# Fitting a nanobody to a HIRAN domain-containing protein

The site on our target, a HIRAN domain-containing protein from Clostridia, poses a mixed chemical problem. A helix displays hydrophobic side chains among charged ones, and a nearby strand offers backbone hydrogen bonds. A binder must cover the greasy surface without stranding polar groups away from water.

Target sequence: MDSIYFAITGLNNYYSSKILKPGMIVKLEKDYNNDYDDEAIAVTLPYLGKVGYVANSVGTVPRGCYSAGRLYDKFGSYAYAAVKFVGKDFAIAEFLEDDFIKITIKFKLKEKRRKKHKNKA

Starting nanobody: EVQLVESGGGVVQPGGSLRLSCAASGFSIKFYTMYWYRQAAGIERELIASINLLGTTYYVDSVKGRFTISRDNSENTMYLQMNSLRAEDTGLYYCAARFIDLDTFFLYEYWGQGTLVTVSS

Modelled complex:
Amino acid sequence: MDSIYFAITGLNNYYSSKILKPGMIVKLEKDYNNDYDDEAIAVTLPYLGKVGYVANSVGTVPRGCYSAGRLYDKFGSYAYAAVKFVGKDFAIAEFLEDDFIKITIKFKLKEKRRKKHKNKA
Amino acid sequence: EVQLVESGGGVVQPGGSLRLSCAASGFSIKFYTMYWYRQAAGIERELIASINLLGTTYYVDSVKGRFTISRDNSENTMYLQMNSLRAEDTGLYYCAARFIDLDTFFLYEYWGQGTLVTVSS
Repeated sequence: MDSIYFAITGLNNYYSSKILKPGMIVKLEKDYNNDYDDEAIAVTLPYLGKVGYVANSVGTVPRGCYSAGRLYDKFGSYAYAAVKFVGKDFAIAEFLEDDFIKITIKFKLKEKRRKKHKNKA
Repeated sequence: EVQLVESGGGVVQPGGSLRLSCAASGFSIKFYTMYWYRQAAGIERELIASINLLGTTYYVDSVKGRFTISRDNSENTMYLQMNSLRAEDTGLYYCAARFIDLDTFFLYEYWGQGTLVTVSS
């Protein structure tokens, strides 16, 4: 289970890299209506919408990173990733396994119910 | 102040055993997925084992059956029991912890400084 990294590009077409910082969770959404790339994966944030795309060209995919084409079949309609590095006009993010997100949600709900029970006692 | 401190590294002969510890302070490990990484000379750091907040474990094939990850939430400490050590197990062993805050959509990640394991005849 090796970590999967990818680059976020096209940031200057939206809100620039200024809105990203390491640790932020971003959403990956397949862009089925992209005339330029049938493997396009949009990167989105809550309330802002699209903030960039996963890099998919030889000139934009950094060494050690997956292209959008390699990521495309790793998830269904959407997935999550964590920002790891923010450059001037790009960012690097780590693809998060679905089980990691689901387990965190399940555990948080279990702890919330346990605390509520203790407070009533 | 958040801190992860590894201990238990040392020099051991092939076939020997070591137990690594990762003691956490400044946060409770019970909310975190905990990881052991290894970095040998000339190789990128690799994930070798993990244990999630429900106790589910993962191992890479090269250590499966020889290494055992465990956690003791009451002692706020994670362990790696390493048996049947081989020369190729030589490297710097790091612990790491990850938590996703779903209220703020943010990944919290902490790393230790590493403990050296040398397997030599």

Numbering runs sequentially along each chain and follows no antibody scheme. Every structure and binding outcome here is computed, not measured. Each mutant is compared with the working design, the best sequence so far.

## 1. F106G

Binder F106, in CDR3, rests against target K21, G23 and M24. The F106G mutant's predicted affinity falls sharply, and no reliable complex emerges. Glycine removes the ring and loosens the backbone, and either effect could cost the loop its grip. We keep F106.

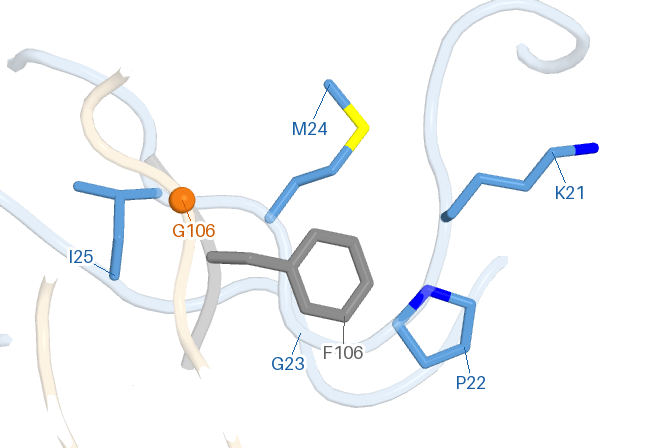
F106G beside target K21 through I25, with the old side chain gray, the new residue orange and the target blue. In every panel, a dashed line is a polar contact in that particular model; the text counts only contacts that most of the models share.

## 2. F31Y, D101N, D103P

Binder F31, in CDR1, touches target F107 and E111. In CDR3, D101 grazes target K108, while D103 forms a salt bridge with it. Placed in the working design, these swaps shift predicted binding unfavorably and are dropped. The pose is uncertain. Proline cannot keep the bridge and may distort the loop, but its effect is not isolated.

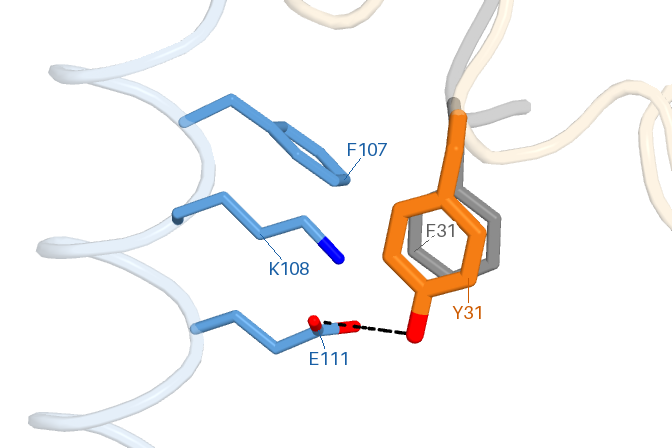
F31Y near target F107, K108 and E111.

## 3. T33Y, S50M, F106I, L107F

Binder T33 brushes target F100, binder S50 has no stable partner, and binder F106 covers the patch around target G23. Binder L107 makes a backbone hydrogen bond with that glycine and touches target A82 and F100. Our screen predicts weaker binding, so we discard the set. No dependable pose remains; the enlarged side chains may crowd the interface.

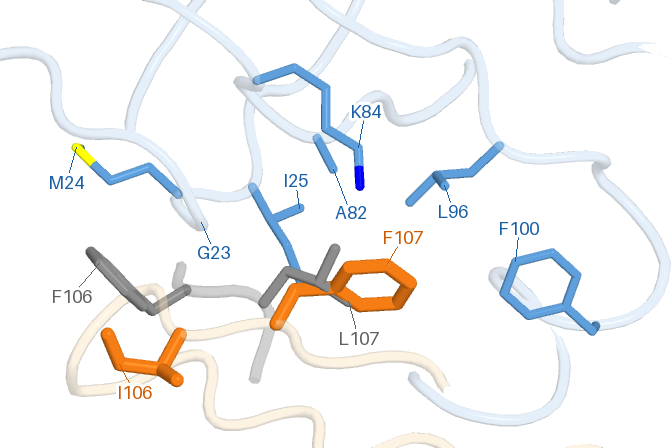
L107F and F106I among target G23, M24, A82 and F100.

## 4. F106L

Leucine replaces the binder ring lying on target K21, G23 and M24. Introduce F106L and you get a decline in predicted binding, with no well-defined pose. The loss is smaller than with glycine, suggesting that hydrophobic bulk helps but a broad, flat ring suits this patch better. F106 stays.

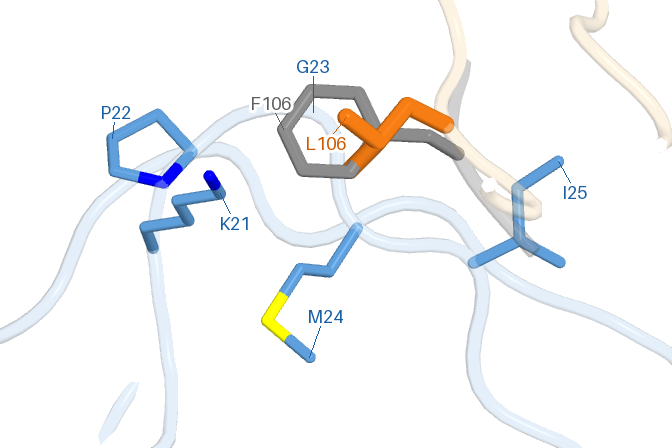
F106L beside target K21 through I25.

## 5. F105L

Binder F105, in CDR3, leans on target I25 and shares a backbone hydrogen bond with it. The F105L mutant's predicted affinity increases. Leucine keeps the bond and now touches target P46, so a smaller, branched hydrophobe may settle more easily beside the strand. F105L enters the working design.

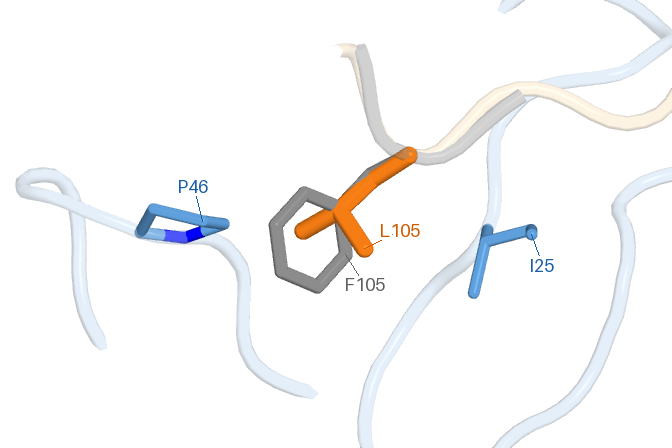
F105L with target I25 and P46.

## 6. L53F, L54I, R98G, L105I

In CDR2, L53 touches target F107, and L54 touches target I103, K106 and F107. Binder R98 pairs with target E94, while binder L105 meets target I25 and P46. Together, the swaps shift computed binding very unfavorably and are dropped. With no trustworthy pose, losing arginine's salt bridge is only one possible cause.

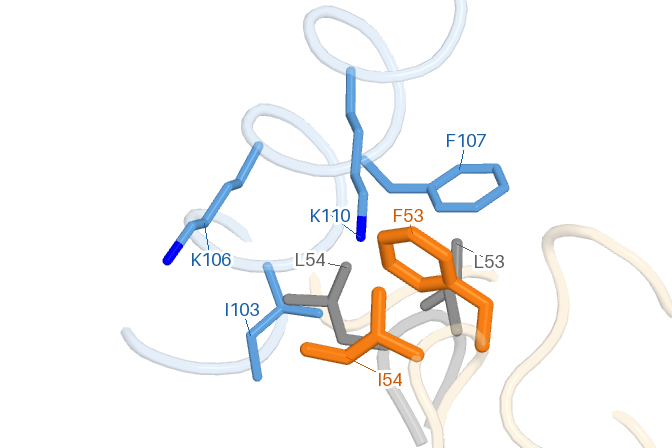
L53F and L54I, overlaid on the earlier pose, near target I103, K106 and F107.

## 7. F31I, N52W, Y58W, D103W

Binder F31 and N52 touch target F107 and I103, respectively. Binder Y58 lies against target M1 and hydrogen-bonds to its backbone, and binder D103 pairs with target K108. Our screen predicts much weaker binding and cannot place the binder reliably. Three tryptophans may be too bulky for these polar positions. None of the swaps is kept.

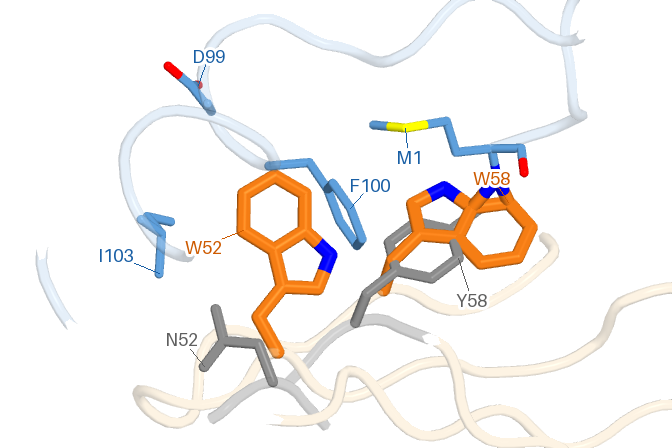
N52W and Y58W near target M1, D99, F100 and I103.

## 8. L53P

Binder L53 sits against F107 on the target helix. Introduce L53P and you get essentially no shift in predicted binding. Proline still reaches that ring, although binder F106 loses contact with target K21. A compact nonpolar residue seems sufficient here, but the working design keeps leucine.

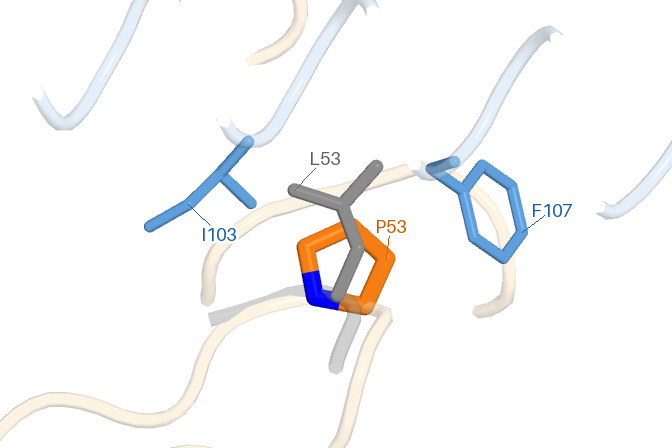
L53P beside target I103 and F107.

## 9. K30W, Y58I, R98K, F106V

Binder K30 and R98 form salt bridges with target E111 and E94, respectively. Binder Y58 meets target M1, and binder F106 covers the target's G23 patch. This mutant's predicted affinity drops steeply, leaving no credible pose. Several separate contacts are probably disturbed at once, and we reject the set.

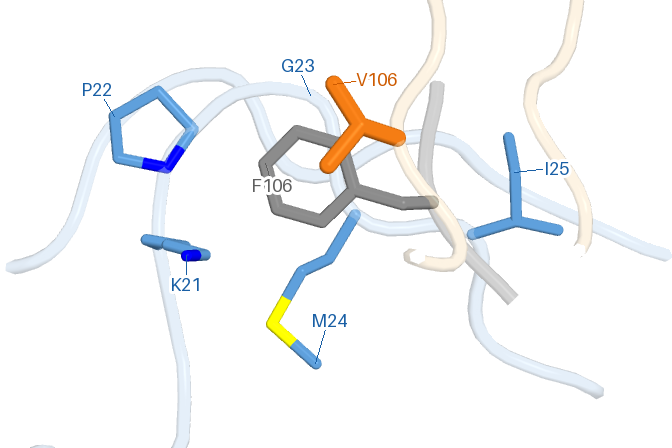
F106V beside target K21 through I25.

## 10. L105K

Binder L105 bonds to the backbone of target I25 and touches target P46. Placed in the working design, L105K shifts predicted binding very unfavorably. The pose is unresolved, but lysine probably pays to bring a charge into nonpolar surroundings that accept leucine or phenylalanine. Leucine stays.

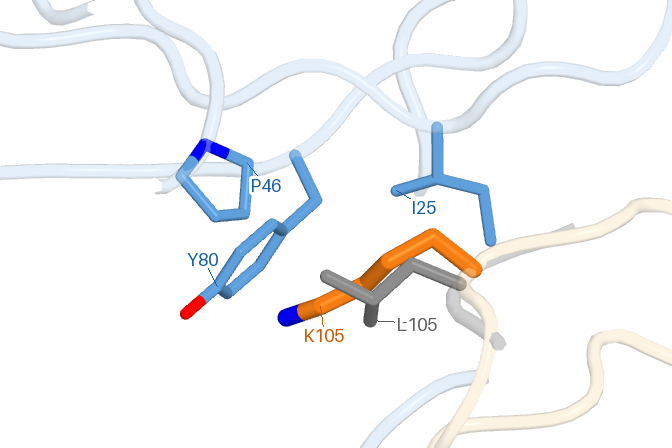
L105K, overlaid on the earlier pose, near target I25, P46 and Y80.

## 11. D103E

Binder D103 forms a salt bridge with target K108. Our screen predicts that D103E leaves binding about unchanged. The longer glutamate only grazes the lysine, which suggests that this particular bridge contributes little, at least while the negative charge remains. We retain aspartate.

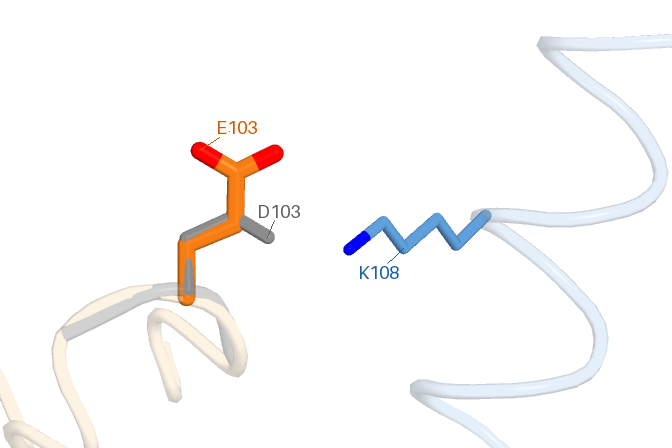
D103E with target K108.

## 12. R98K

Binder R98, in CDR3, pairs with target E94 close to the positive charge of target K84. Introduce R98K and you get a decline in predicted binding, with no settled pose. Charge alone is apparently insufficient: arginine's reach and forked hydrogen-bonding group may engage the glutamate better. R98 stays.

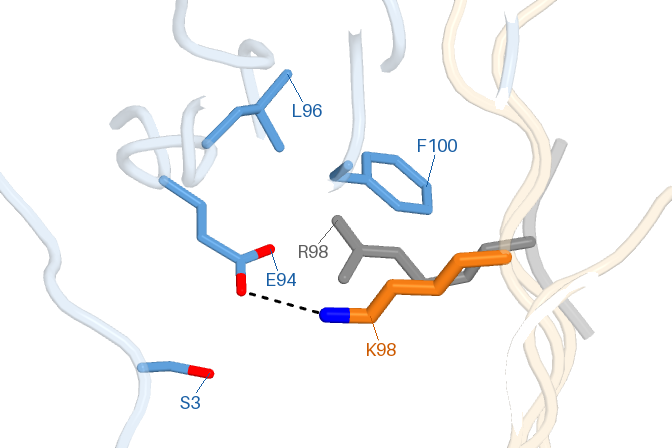
R98K among target S3, E94, L96 and F100.

## 13. L54D

Binder L54 lies across target I103, K106 and F107. The L54D mutant's predicted affinity decreases. Aspartate keeps only target I103. Elsewhere, binder T33 gains contact with target F100, but binder I100 and D103 lose their links to target I25 and K108, respectively. A short carboxylate probably covers this largely greasy surface poorly, despite the nearby lysine. We keep L54.

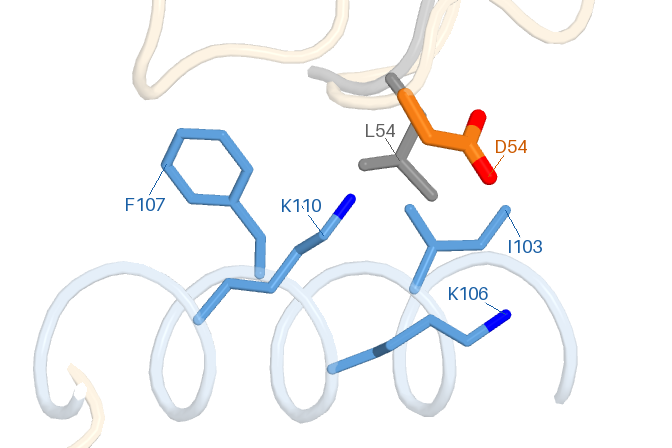
L54D near target I103, K106, F107 and K110.

## 14. K30R, T33W, I100L, L102I

In CDR1, K30 pairs with target E111 and T33 brushes target F100. In CDR3, I100 touches target I25 and F100, and L102 touches target T104 and I105. Placed in the working design, these swaps shift predicted binding favorably, and all are carried forward.

Binder R30 keeps the salt bridge, though near positively charged target R114, and binder W33 covers target F100 and I103. Binder L100 adds target I101 and T104, while binder I102 meets target I105 and K108. Binder L53 and L105 also gain packing against target T104 and I25, respectively. Fuller coverage of the helix plausibly explains the gain, but no single swap can take credit.

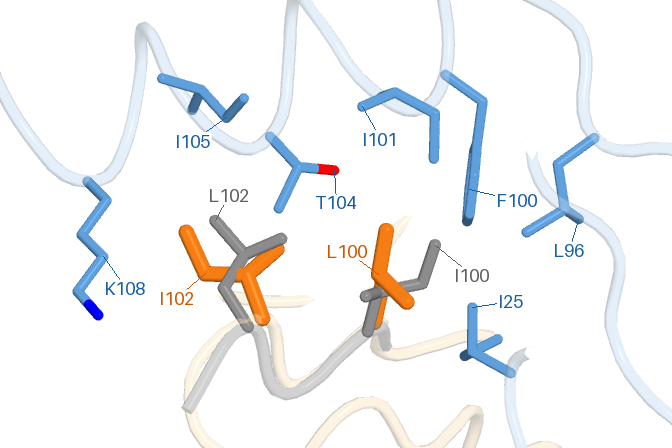
I100L and L102I with target I25, F100, I101, T104, I105 and K108.

## 15. F31P, L53P, T104I

Binder F31 touches target F107 and E111, binder L53 touches target T104 and F107, and the binder's own T104 has no regular partner. Our screen predicts much stronger binding, and all three swaps join the working design.

Both prolines touch target F107, while the new isoleucine finds no lasting contact. Binder L100 and I102 lose target I101 and I105, respectively. These contacts do not explain the gain. The prolines might stiffen their loops into a suitable shape, although L53P alone is neutral in the earlier background.

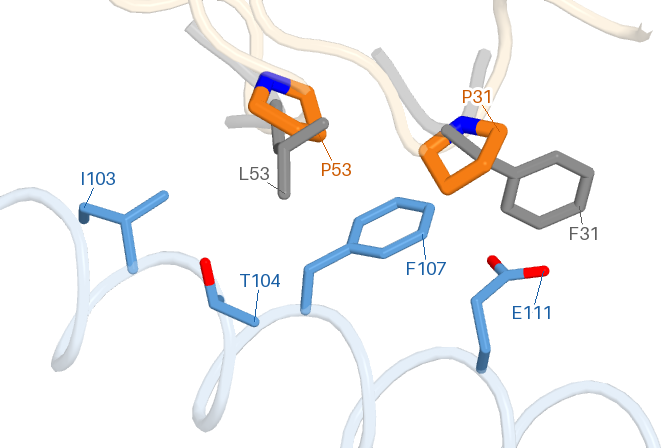
L53P and F31P near target I103, T104, F107 and E111.

## 16. W33K, N52T, L100I, E109T

Binder W33 covers target F100 and I103, the latter shared with binder N52. Binder L100 touches target I25, F100 and T104, and binder E109 pairs with target K84. Introduce these swaps and you get a steep decline in predicted binding, so we discard them.

Binder positions 52 and 100 keep their partners, and binder R98 gains target F100. However, binder K33 loses target I103 and binder T109 lacks the salt bridge. Both losses may matter, as may placing a charge against a hydrophobic patch.

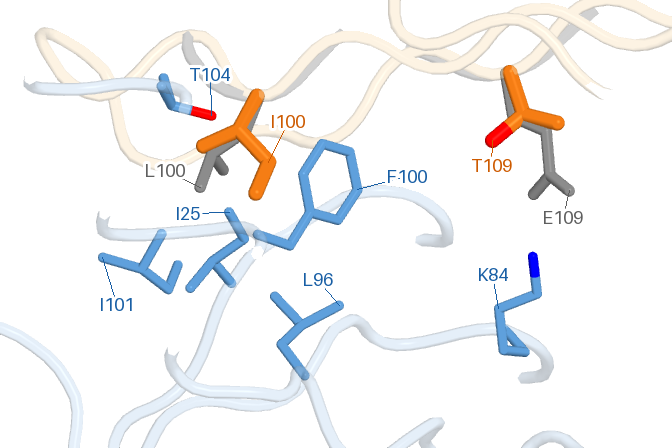
L100I and E109T with target I25, K84, F100 and T104.

## 17. N52E

Binder N52, in CDR2, rests on target I103. The N52E mutant's predicted affinity decreases greatly. Glutamate still touches that isoleucine, but binder L54 no longer does. A longer, charged side chain probably sheds water at a cost and disturbs its neighbor's packing. N52 stays.

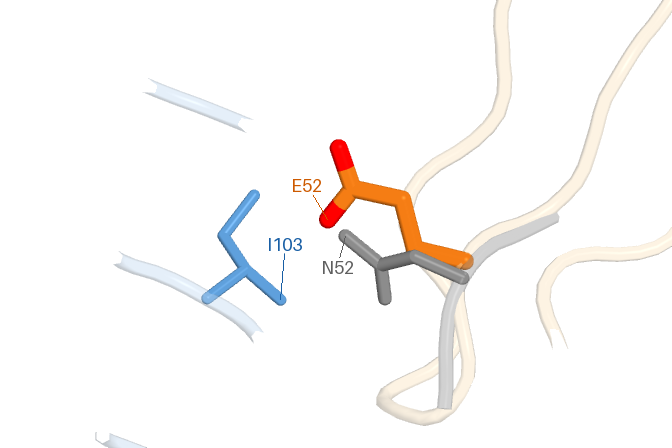
N52E beside target I103.

## 18. R30V, L54D, Y58V, L107F

Binder R30 pairs with target E111, binder L54 spans target I103, K106 and F107, and binder Y58 touches target M1. Binder L107 bonds to the backbone of target G23 and contacts target A82 and F100. Together, the swaps shift predicted binding very unfavorably and are rejected. No reliable pose results. L54D is a suspect, given its earlier effect alone, but the others may contribute.

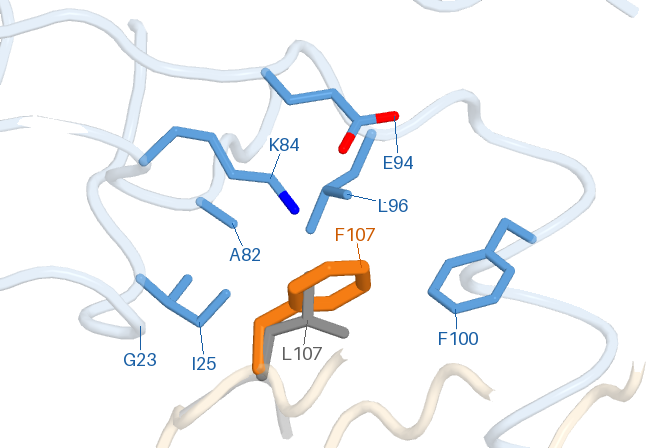
L107F among target G23, I25, A82 and F100.

## What this target wants

The best design overall is mutant 15, predicted to bind far better than the start. It carries K30R, F31P, T33W, L53P, I100L, L102I, T104I and F105L.

Final sequence: EVQLVESGGGVVQPGGSLRLSCAASGFSIRPYWMYWYRQAAGIERELIASINPLGTTYYVDSVKGRFTISRDNSENTMYLQMNSLRAEDTGLYYCAARFLDIDILFLYEYWGQGTLVTVSS

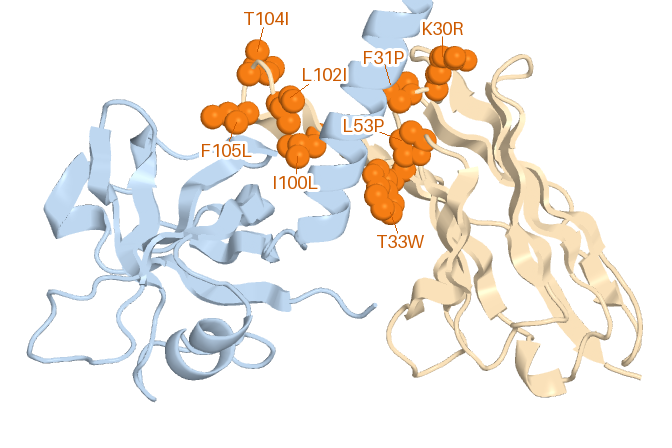
The final complex, with the target pale blue, the binder pale orange and side chains that differ from the start as orange spheres.

Along the target strand, the predictions favor a CDR3 whose L105 and L107 make backbone hydrogen bonds to target I25 and G23, with aromatic F106 between them. Nearby, binder R98 and E109 complement target E94 and K84. The bridge from binder D103 seems less important.

Along the helix, they favor nonpolar cover for target F100, I103 and F107, supplied by binder W33, L54, L100, P31 and P53, with neutral N52 alongside. Support for the newly introduced residues here comes only from groups of swaps.

The predictions argue against shrinking binder F106, substituting lysine for binder R98, and bringing charge onto hydrophobic surface, as with acids at binder positions 52 and 54 or lysine at 105.